The target is the lysozyme inhibitor LprI N-terminal domain-containing protein from Rhodobacterales.

Target sequence: MKTIIQATGLALMLPSASWAVSTDLVGQFATCTGRLSAQMEFQWLLGDDTAERTEAERATMIALLETVTPPDRRRDALARRIEAKHAQTRLLTRATFNDNAADADWAADRAALEIGSCRALILS

Starting minibinder sequence: MRKLTARQRARLRRYRRAVRRGYRAYRRAYRALRAADDDPDDIEALEEELAEFLVSLDWMDELLGED

The predicted pose of the binder on its target:
């Protein structure tokens, strides 16, 4: 955290583009942290042996989030992270505990789409 | 929504117990850092994880239908 906050002074050397990109990335990384948290927890609950991979991806996303989040944006980032964790949890609950098979499949597909988008950010 | 199977309920209760233990350990660490006026970045990181623990506990309580 402290090393990344010290890099905030370096952001003044690239003010226009870096500032705008940092703002967009804060929301993206916060949202993805929350979604990966929910995914990891449901994988643990269901005995999915890929839960460890999701945990590592979450840790990476937290590090990215810490890198781009200025101190005055931390509360907003946390709010987005928590909202996203709730949203993903609702999808995964629909996918896992729903008597309507078509709706459960839709929810599972949507949950997987959201996680796939987050994983793409890690690889890029 | 489908009712939880007995196996699903047992796994959920075990996971909730583990999350409760983690929550309490993080809360103790948070309180210790606050009492020592420690690094505000470390305190904030603990607050973030505590907030996530509460989301998890609330949802598991809702699924189990337990107080």

All structures and binding outcomes here are computed rather than measured, and the predictions may be mistaken.

## Design 1: M1L, Y15R

With M1L and Y15R, the binder ranks higher than the starting sequence and becomes the parent. In its first helix, Tyr15 rests against the target's Glu41 and Trp44. Arg15 keeps the Trp44 contact, reaches Leu45 and forms a salt bridge with Glu41, a plausible benefit of a long chain with a charged tip. In the binder's N-terminal loop, Leu1 touches target Thr93 but loses Phe97. Neither replacement can be credited separately.

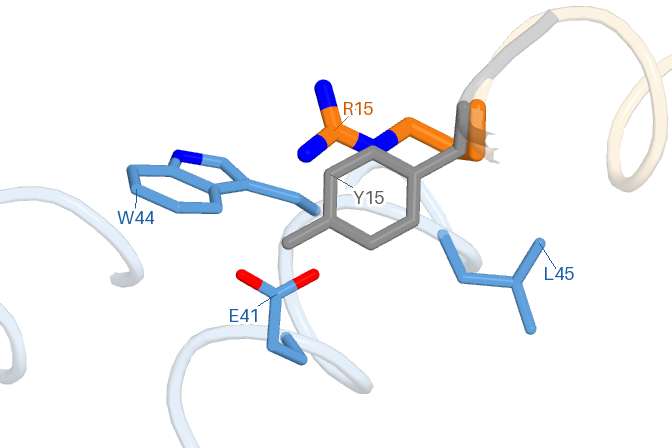
Y15R, with the old side chain in gray, the new one in orange, and target Glu41, Trp44 and Leu45 in blue. These views use one predicted model apiece and draw its polar contacts as dashes; the description keeps to bonds found in a majority of the models.

## Design 2: S56N, W59F

The second-helix replacements S56N and W59F rank lower than the parent. Asn56 preserves serine's hydrogen bond to target Lys85. Phe59 still lies against target Phe42 and Thr89, but lacks the indole NH with which tryptophan bonds to Thr93. Losing that bond may contribute to the decline.

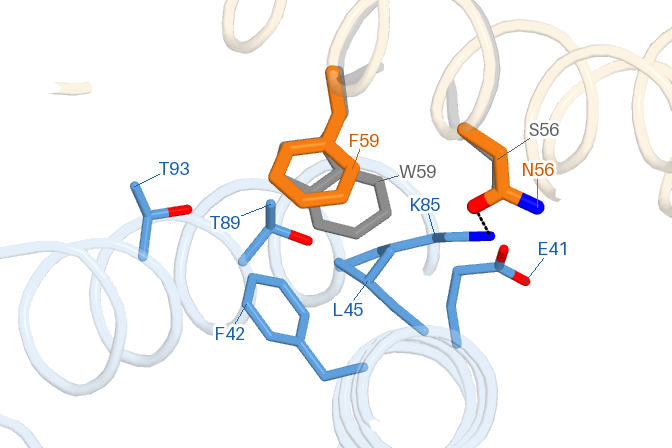
W59F and S56N beside target Glu41, Phe42, Lys85, Thr89 and Thr93.

## Design 3: L12V, A45R

L12V and A45R together rank higher, and both are carried forward. Val12 meets target Leu45 as leucine does. In the second helix, Ala45 hardly reaches the target, whereas Arg45 lies along target Glu66 and pairs with its charge. This new salt bridge is the likelier source of the gain, although binder Glu48 loses its bridge to target Arg74.

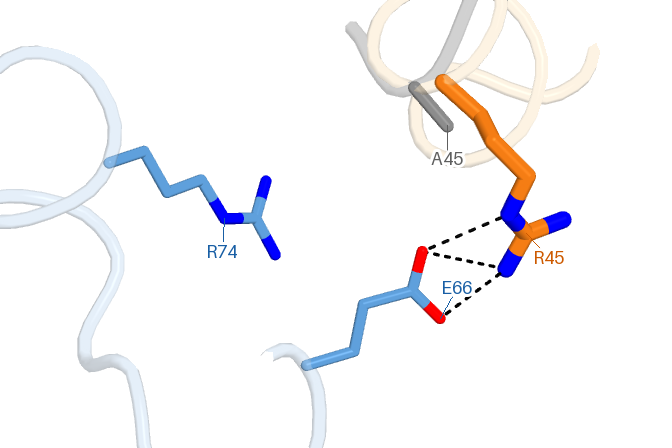
A45R near target Glu66 and Arg74.

## Design 4: R15L, D41A

Combining R15L with D41A lowers the ranking. Leu15 retains contact with target Leu45 but gives up Trp44 and the salt bridge to Glu41. At the binder's own position 41, alanine removes aspartate's bridge to target Arg74. Lost charge pairing on either helix, or both, could be responsible.

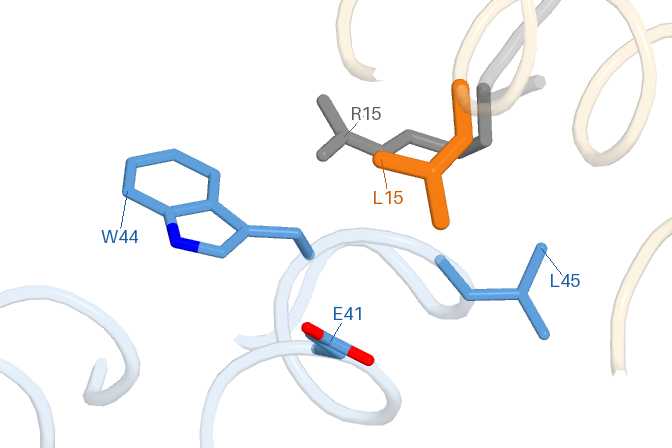
R15L with target Glu41, Trp44 and Leu45.

## Design 5: R11F, E52N

The design carrying R11F and E52N ranks far lower. Binder Glu52 hydrogen-bonds to target Ser37 and pairs with the basic cluster of Arg58, Arg81 and Lys85; neutral Asn52 bonds only to Lys85. Phe11 touches target Trp44 and Leu45 but cannot supply arginine's hydrogen bond to the Leu45 backbone. Binder Arg15 also loses its salt bridge, so the cost may be spread over both helices.

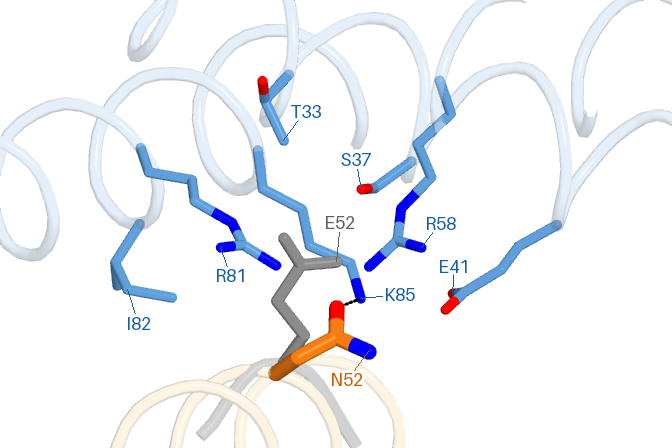
E52N among target Ser37, Arg58, Arg81 and Lys85.

## Design 6: L1F, R45E, E48P, S56A

L1F, R45E, E48P and S56A send the ranking far lower. Phe1 trades target Asn98 for Arg94, and the reversed charge of Glu45 pairs with target Arg75 instead of Glu66. Pro48 loses a salt bridge to target Arg81, and Ala56 a hydrogen bond to Lys85. Proline may also distort the second helix, which would fit binder Asp41 and Glu44 both parting from target Arg74.

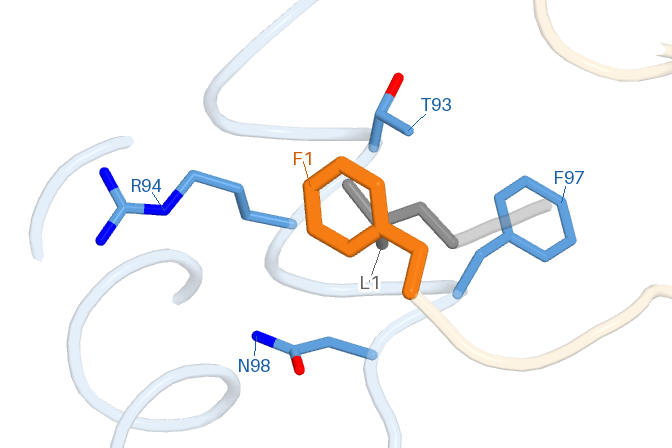
L1F beside target Thr93, Arg94, Phe97 and Asn98.

## Design 7: L1M, Q8E, D41A, E44F

With L1M, Q8E, D41A and E44F, the design ranks higher and becomes the parent. Binder Glu44 touches only target Arg74, while Phe44 spreads across Arg74, Arg75 and Leu78. An aromatic ring suits leucine and the hydrocarbon stems of arginines. Together with a new salt bridge from binder Glu47 to target Arg75, this may outweigh the bridge to Arg74 that Ala41 gives up. The restored Met1 touches only target Thr93, and Glu8 keeps glutamine's contact with Phe97.

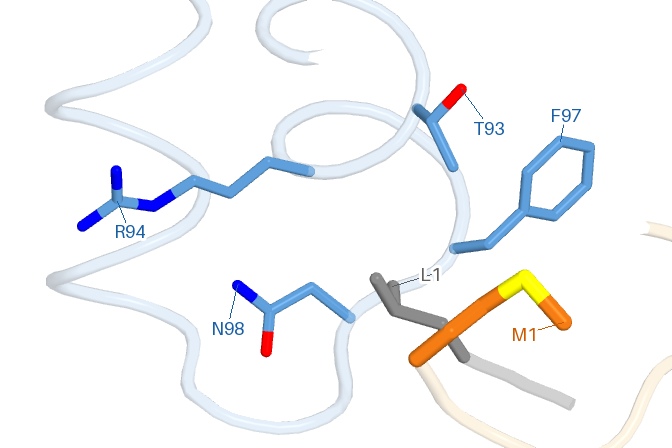
L1M with target Thr93, Arg94, Phe97 and Asn98.

## Design 8: R11S, E52W

R11S paired with E52W ranks far lower. Trp52 makes broad contact with the target, including Gly34, Ser37 and Ile82, but offers no countercharge to the basic cluster. Ser11 still bonds to the backbone of target Leu45, yet loses the Leu46 bond and the packing against both leucines. Added bulk at position 52 apparently cannot make up for these losses.

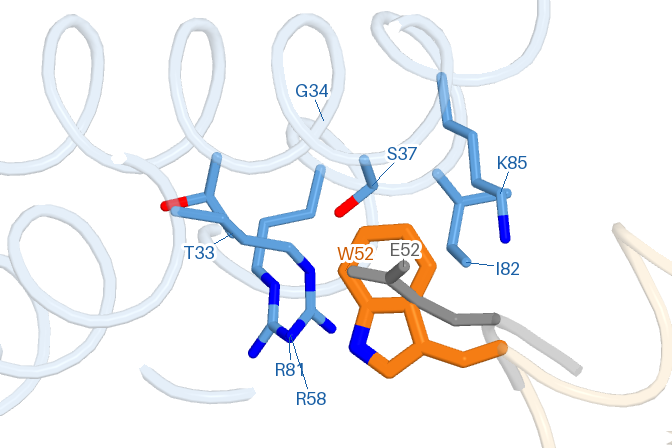
E52W among target Gly34, Ser37, Arg58, Arg81, Ile82 and Lys85.

## Design 9: R11Y, R45K, E47A, L63F

The combination of R11Y, R45K, E47A and L63F ranks far lower. Tyr11 loses the hydrogen bonds to the target backbone at Leu45 and Leu46. Lys45, though still positive, scarcely reaches target Glu66, and Ala47 cannot pair with Arg75. Phe63 adds contacts with target Phe42 and Thr93, but these seem insufficient to offset the missing polar interactions, which include binder Arg15's salt bridge.

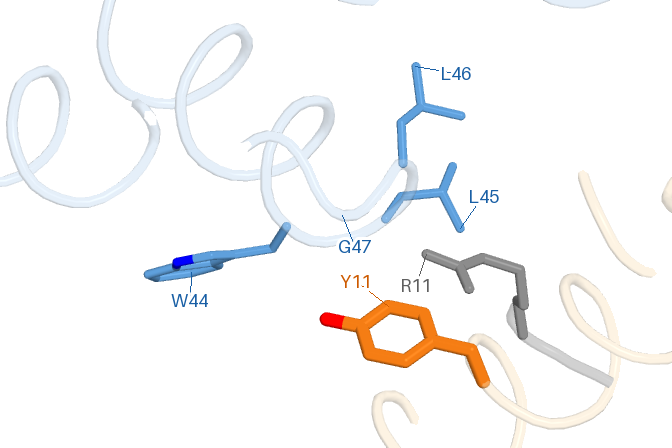
R11Y near target Trp44, Leu45, Leu46 and Gly47.

## Design 10: M1Y, L4F, F44W, A51M

Introducing M1Y, L4F, F44W and A51M gives a lower ranking. These larger side chains keep their target partners: Phe4 meets Phe97, Trp44 covers Arg74, Arg75 and Leu78, and Met51 meets Ile82. Binder Tyr1 gains contact with target Phe97 as Glu8 loses it. The contacts do not explain the decline.

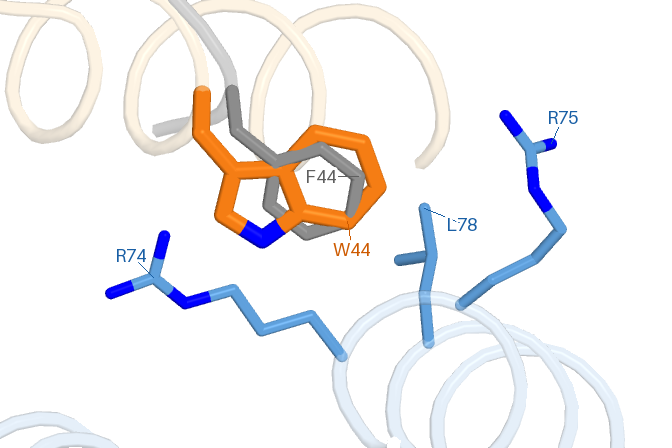
F44W beside target Arg74, Arg75 and Leu78.

## Design 11: R11H, R15A, E52I, V55L

With R11H, R15A, E52I and V55L, the binder ranks far lower. Nonpolar Ile52 forfeits glutamate's whole polar network, and Leu55 loses valine's contact with target His86. On the first helix, His11 only grazes target Leu45, while Ala15 keeps Trp44 alone. So much is removed at once that no single replacement can be blamed.

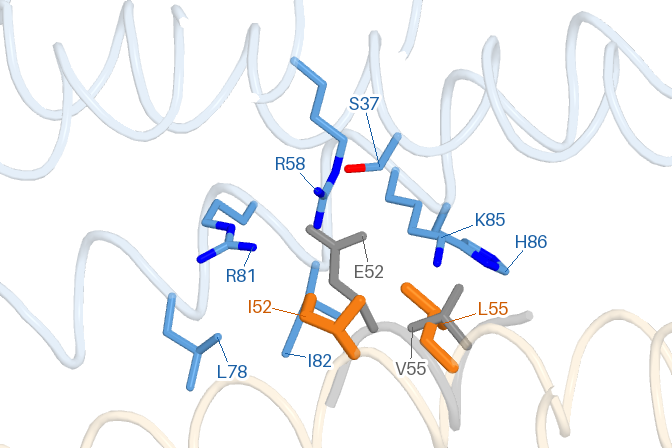
E52I and V55L with target Ser37, Arg58, Arg81, Ile82, Lys85 and His86.

## Design 12: L4A, V19R, E47D, E49F

L4A, V19R, E47D and E49F rank far lower as a group. The binder cannot be placed reliably on the target, so its new contacts are unknown. In the parent, Glu49 pairs with target Arg58 and Arg81, Glu47 pairs with Arg75, Leu4 touches Phe97, and Val19 lies near Glu41. Removing the charge of Glu49 is one plausible cause.

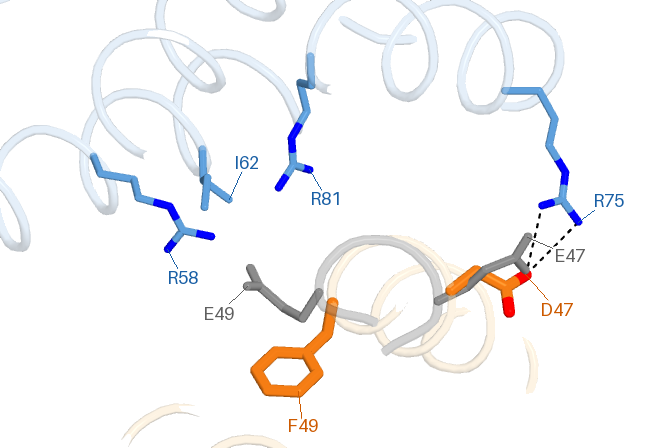
E49F and E47D with target Arg58, Ile62, Arg75 and Arg81.

## Design 13: R15K, F44I, A51M, L63R

The ranking is lower with R15K, F44I, A51M and L63R. Lys15 stays against target Trp44 and Leu45 but misses the Glu41 salt bridge despite its charge. Ile44 retains only target Arg74, Met51 merely brushes Leu78 and Ile82, and Arg63 leaves Phe97 for Thr93. Thinner nonpolar contact may contribute, as may the loss of binder Glu47's bridge to target Arg75.

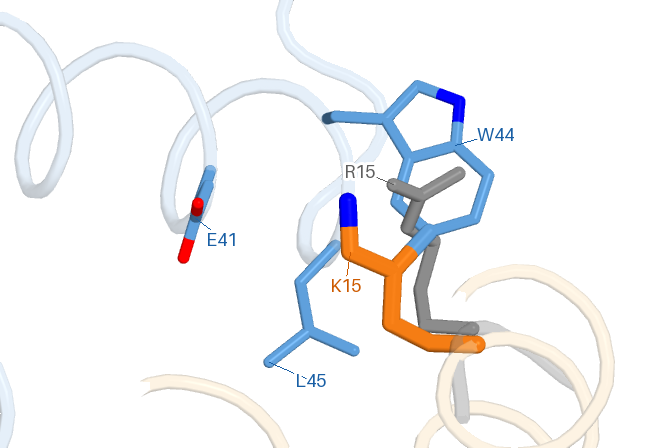
R15K beside target Glu41, Trp44 and Leu45.

## Design 14: R11K, M60L

R11K and M60L leave the ranking about level, and the parent is kept. Lys11 loses the hydrogen bonds to the backbone of target Leu45 and Leu46, and Leu60 largely withdraws from target Glu41. Those bonds therefore appear dispensable here. The earlier declines involving position 11 may reflect loss of its positive charge, or the accompanying replacements.

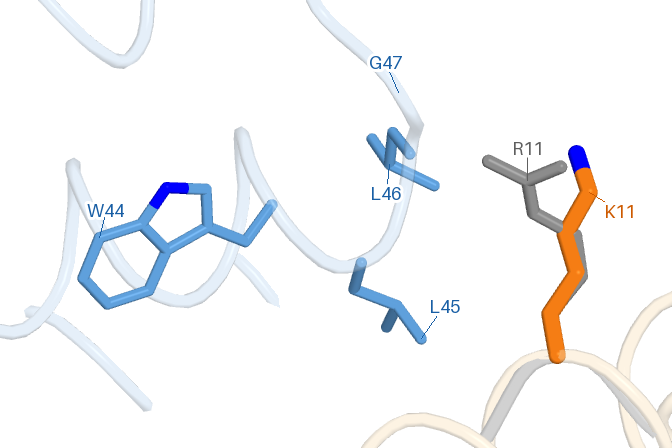
R11K with target Trp44, Leu45, Leu46 and Gly47.

## Design 15: E8K, R15I

Together, E8K and R15I rank far lower. Lys8 loses contact with target Phe97, and Ile15 keeps Leu45 without Glu41 or Trp44. The binder's N-terminal loop also loosens: Met1 leaves target Thr93, and Arg2 loses its main-chain hydrogen bond with Phe97. This wider disturbance may explain the size of the fall.

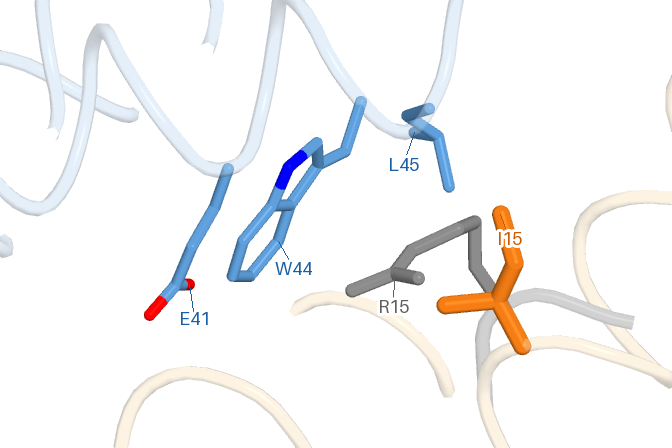
R15I near target Glu41, Trp44 and Leu45.

## Design 16: R45H, A51W

A design with R45H and A51W ranks lower. Trp51 adds target Leu78 to alanine's contact with Ile82, but the shorter, mostly neutral His45 no longer engages Glu66. Binder Arg15 also loses its salt bridge. The result is consistent with a preference for arginine at position 45, though bulk at position 51 could also be unfavorable.

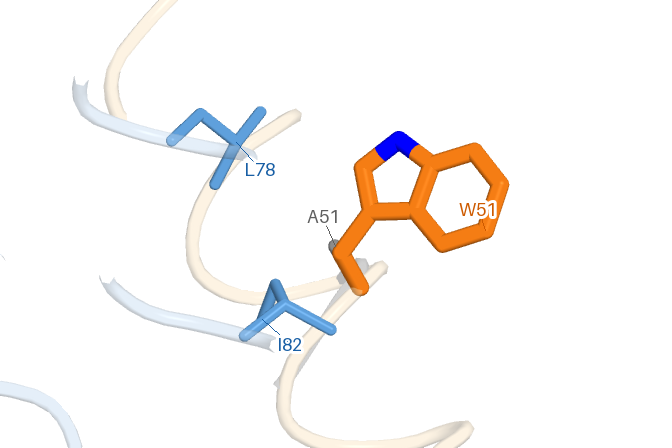
A51W beside target Leu78 and Ile82.

## Design 17: E48A, S56A

With E48A and S56A, the design ranks about the same, and neither replacement is retained. Ala48 still touches target Leu78. It loses the salt bridge to Arg81 but also removes a negative charge near target Glu66, and these effects may cancel. The hydrogen bond from binder Ser56 to target Lys85 disappears at little apparent cost.

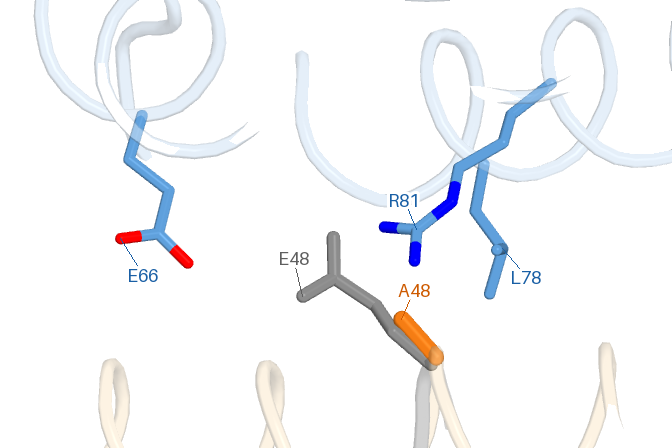
E48A with target Glu66, Leu78 and Arg81.

## Design 18: E47P, E48R

E47P and E48R rank far lower than the parent. No dependable model of the complex emerges, so any explanation rests on the parent, where these glutamates pair with target Arg75 and Arg81. Pro47 may disrupt the binder's helix, and Arg48 would bring a positive charge toward target Arg81.

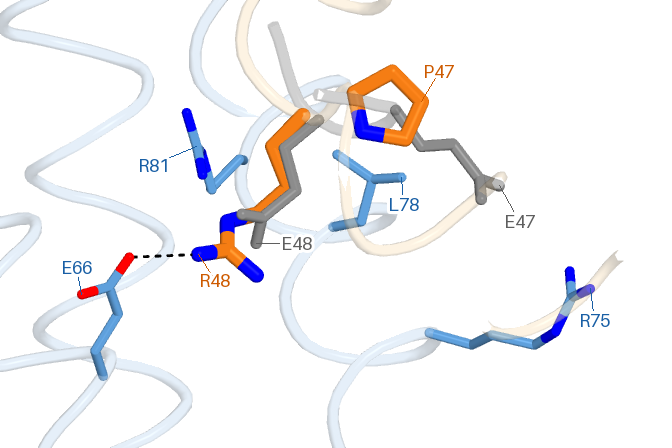
E48R and E47P with target Glu66, Arg75, Leu78 and Arg81.

## Design 19: R15L, S56A

R15L with S56A ranks roughly even with the parent, which stays in place. Ala56 again gives up the bond to target Lys85. Leu15 loses the salt bridge to target Glu41 but touches both Trp44 and Leu45, whereas in design 4 it misses Trp44. The bridge thus seems optional here. Packing may matter more, although Lys15 keeps the same partners in the lower-ranking design 13.

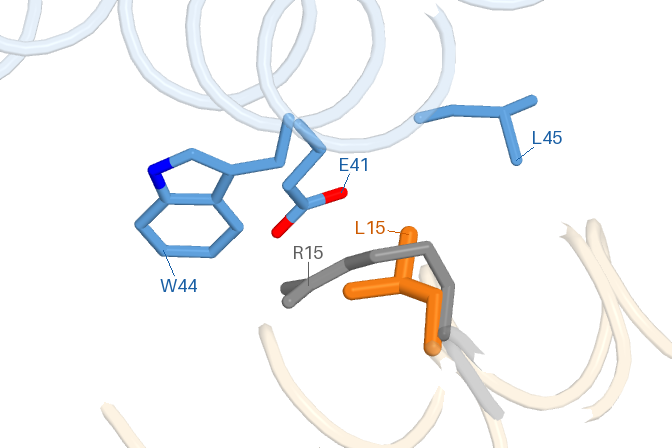
R15L beside target Glu41, Trp44 and Leu45.

## The resulting binder

Design 7 is the best overall and ranks far higher than the start, with a confidently predicted interface. It carries Q8E, L12V, Y15R, D41A, E44F and A45R, with position 1 back to methionine.

Final sequence: MRKLTARERARVRRRRRAVRRGYRAYRRAYRALRAADDDPADIFRLEEELAEFLVSLDWMDELLGED

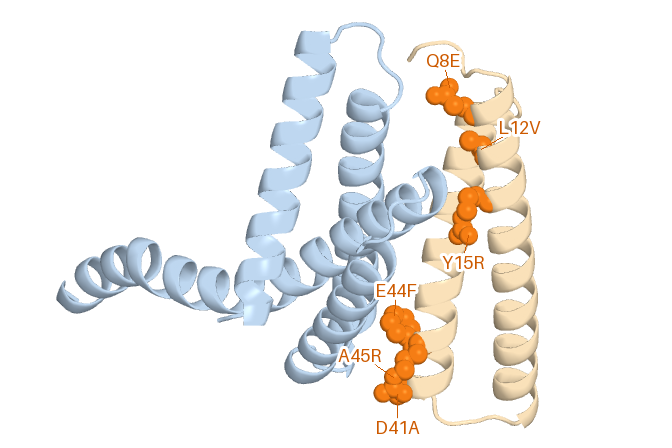
The final complex, with the target in pale blue, the binder in pale orange, and side chains that differ from the start as orange spheres.

## What the target favors

The predictions favor a second helix that presents glutamates at positions 49 and 52 to the target's cluster of Arg58, Arg81 and Lys85. Every design replacing either ranks far lower, though always with other replacements present. Along the same helix, they favor phenylalanine at 44 against target Arg74, Arg75 and Leu78, arginine at 45 for Glu66, and glutamate at 47 for Arg75. Compact Ala51 and Val55 fit against target Ile82, and Trp59 supplies both packing and a hydrogen bond to target Thr93.

On the first helix, the favored choices are a long positive side chain at 11 and a residue at 15 that covers target Trp44 and Leu45, with arginine also reaching Glu41. Binder Arg2, Leu4, Glu8 and Leu63 gather around target Phe97, an arrangement that appears worth preserving. Positions 48 and 56 tolerate alanine.

The predictions argue against proline in the second helix, uncharged residues at 49 or 52, and extra bulk gained at the expense of charge pairing. Each of these preferences is inferred from replacements made in combination.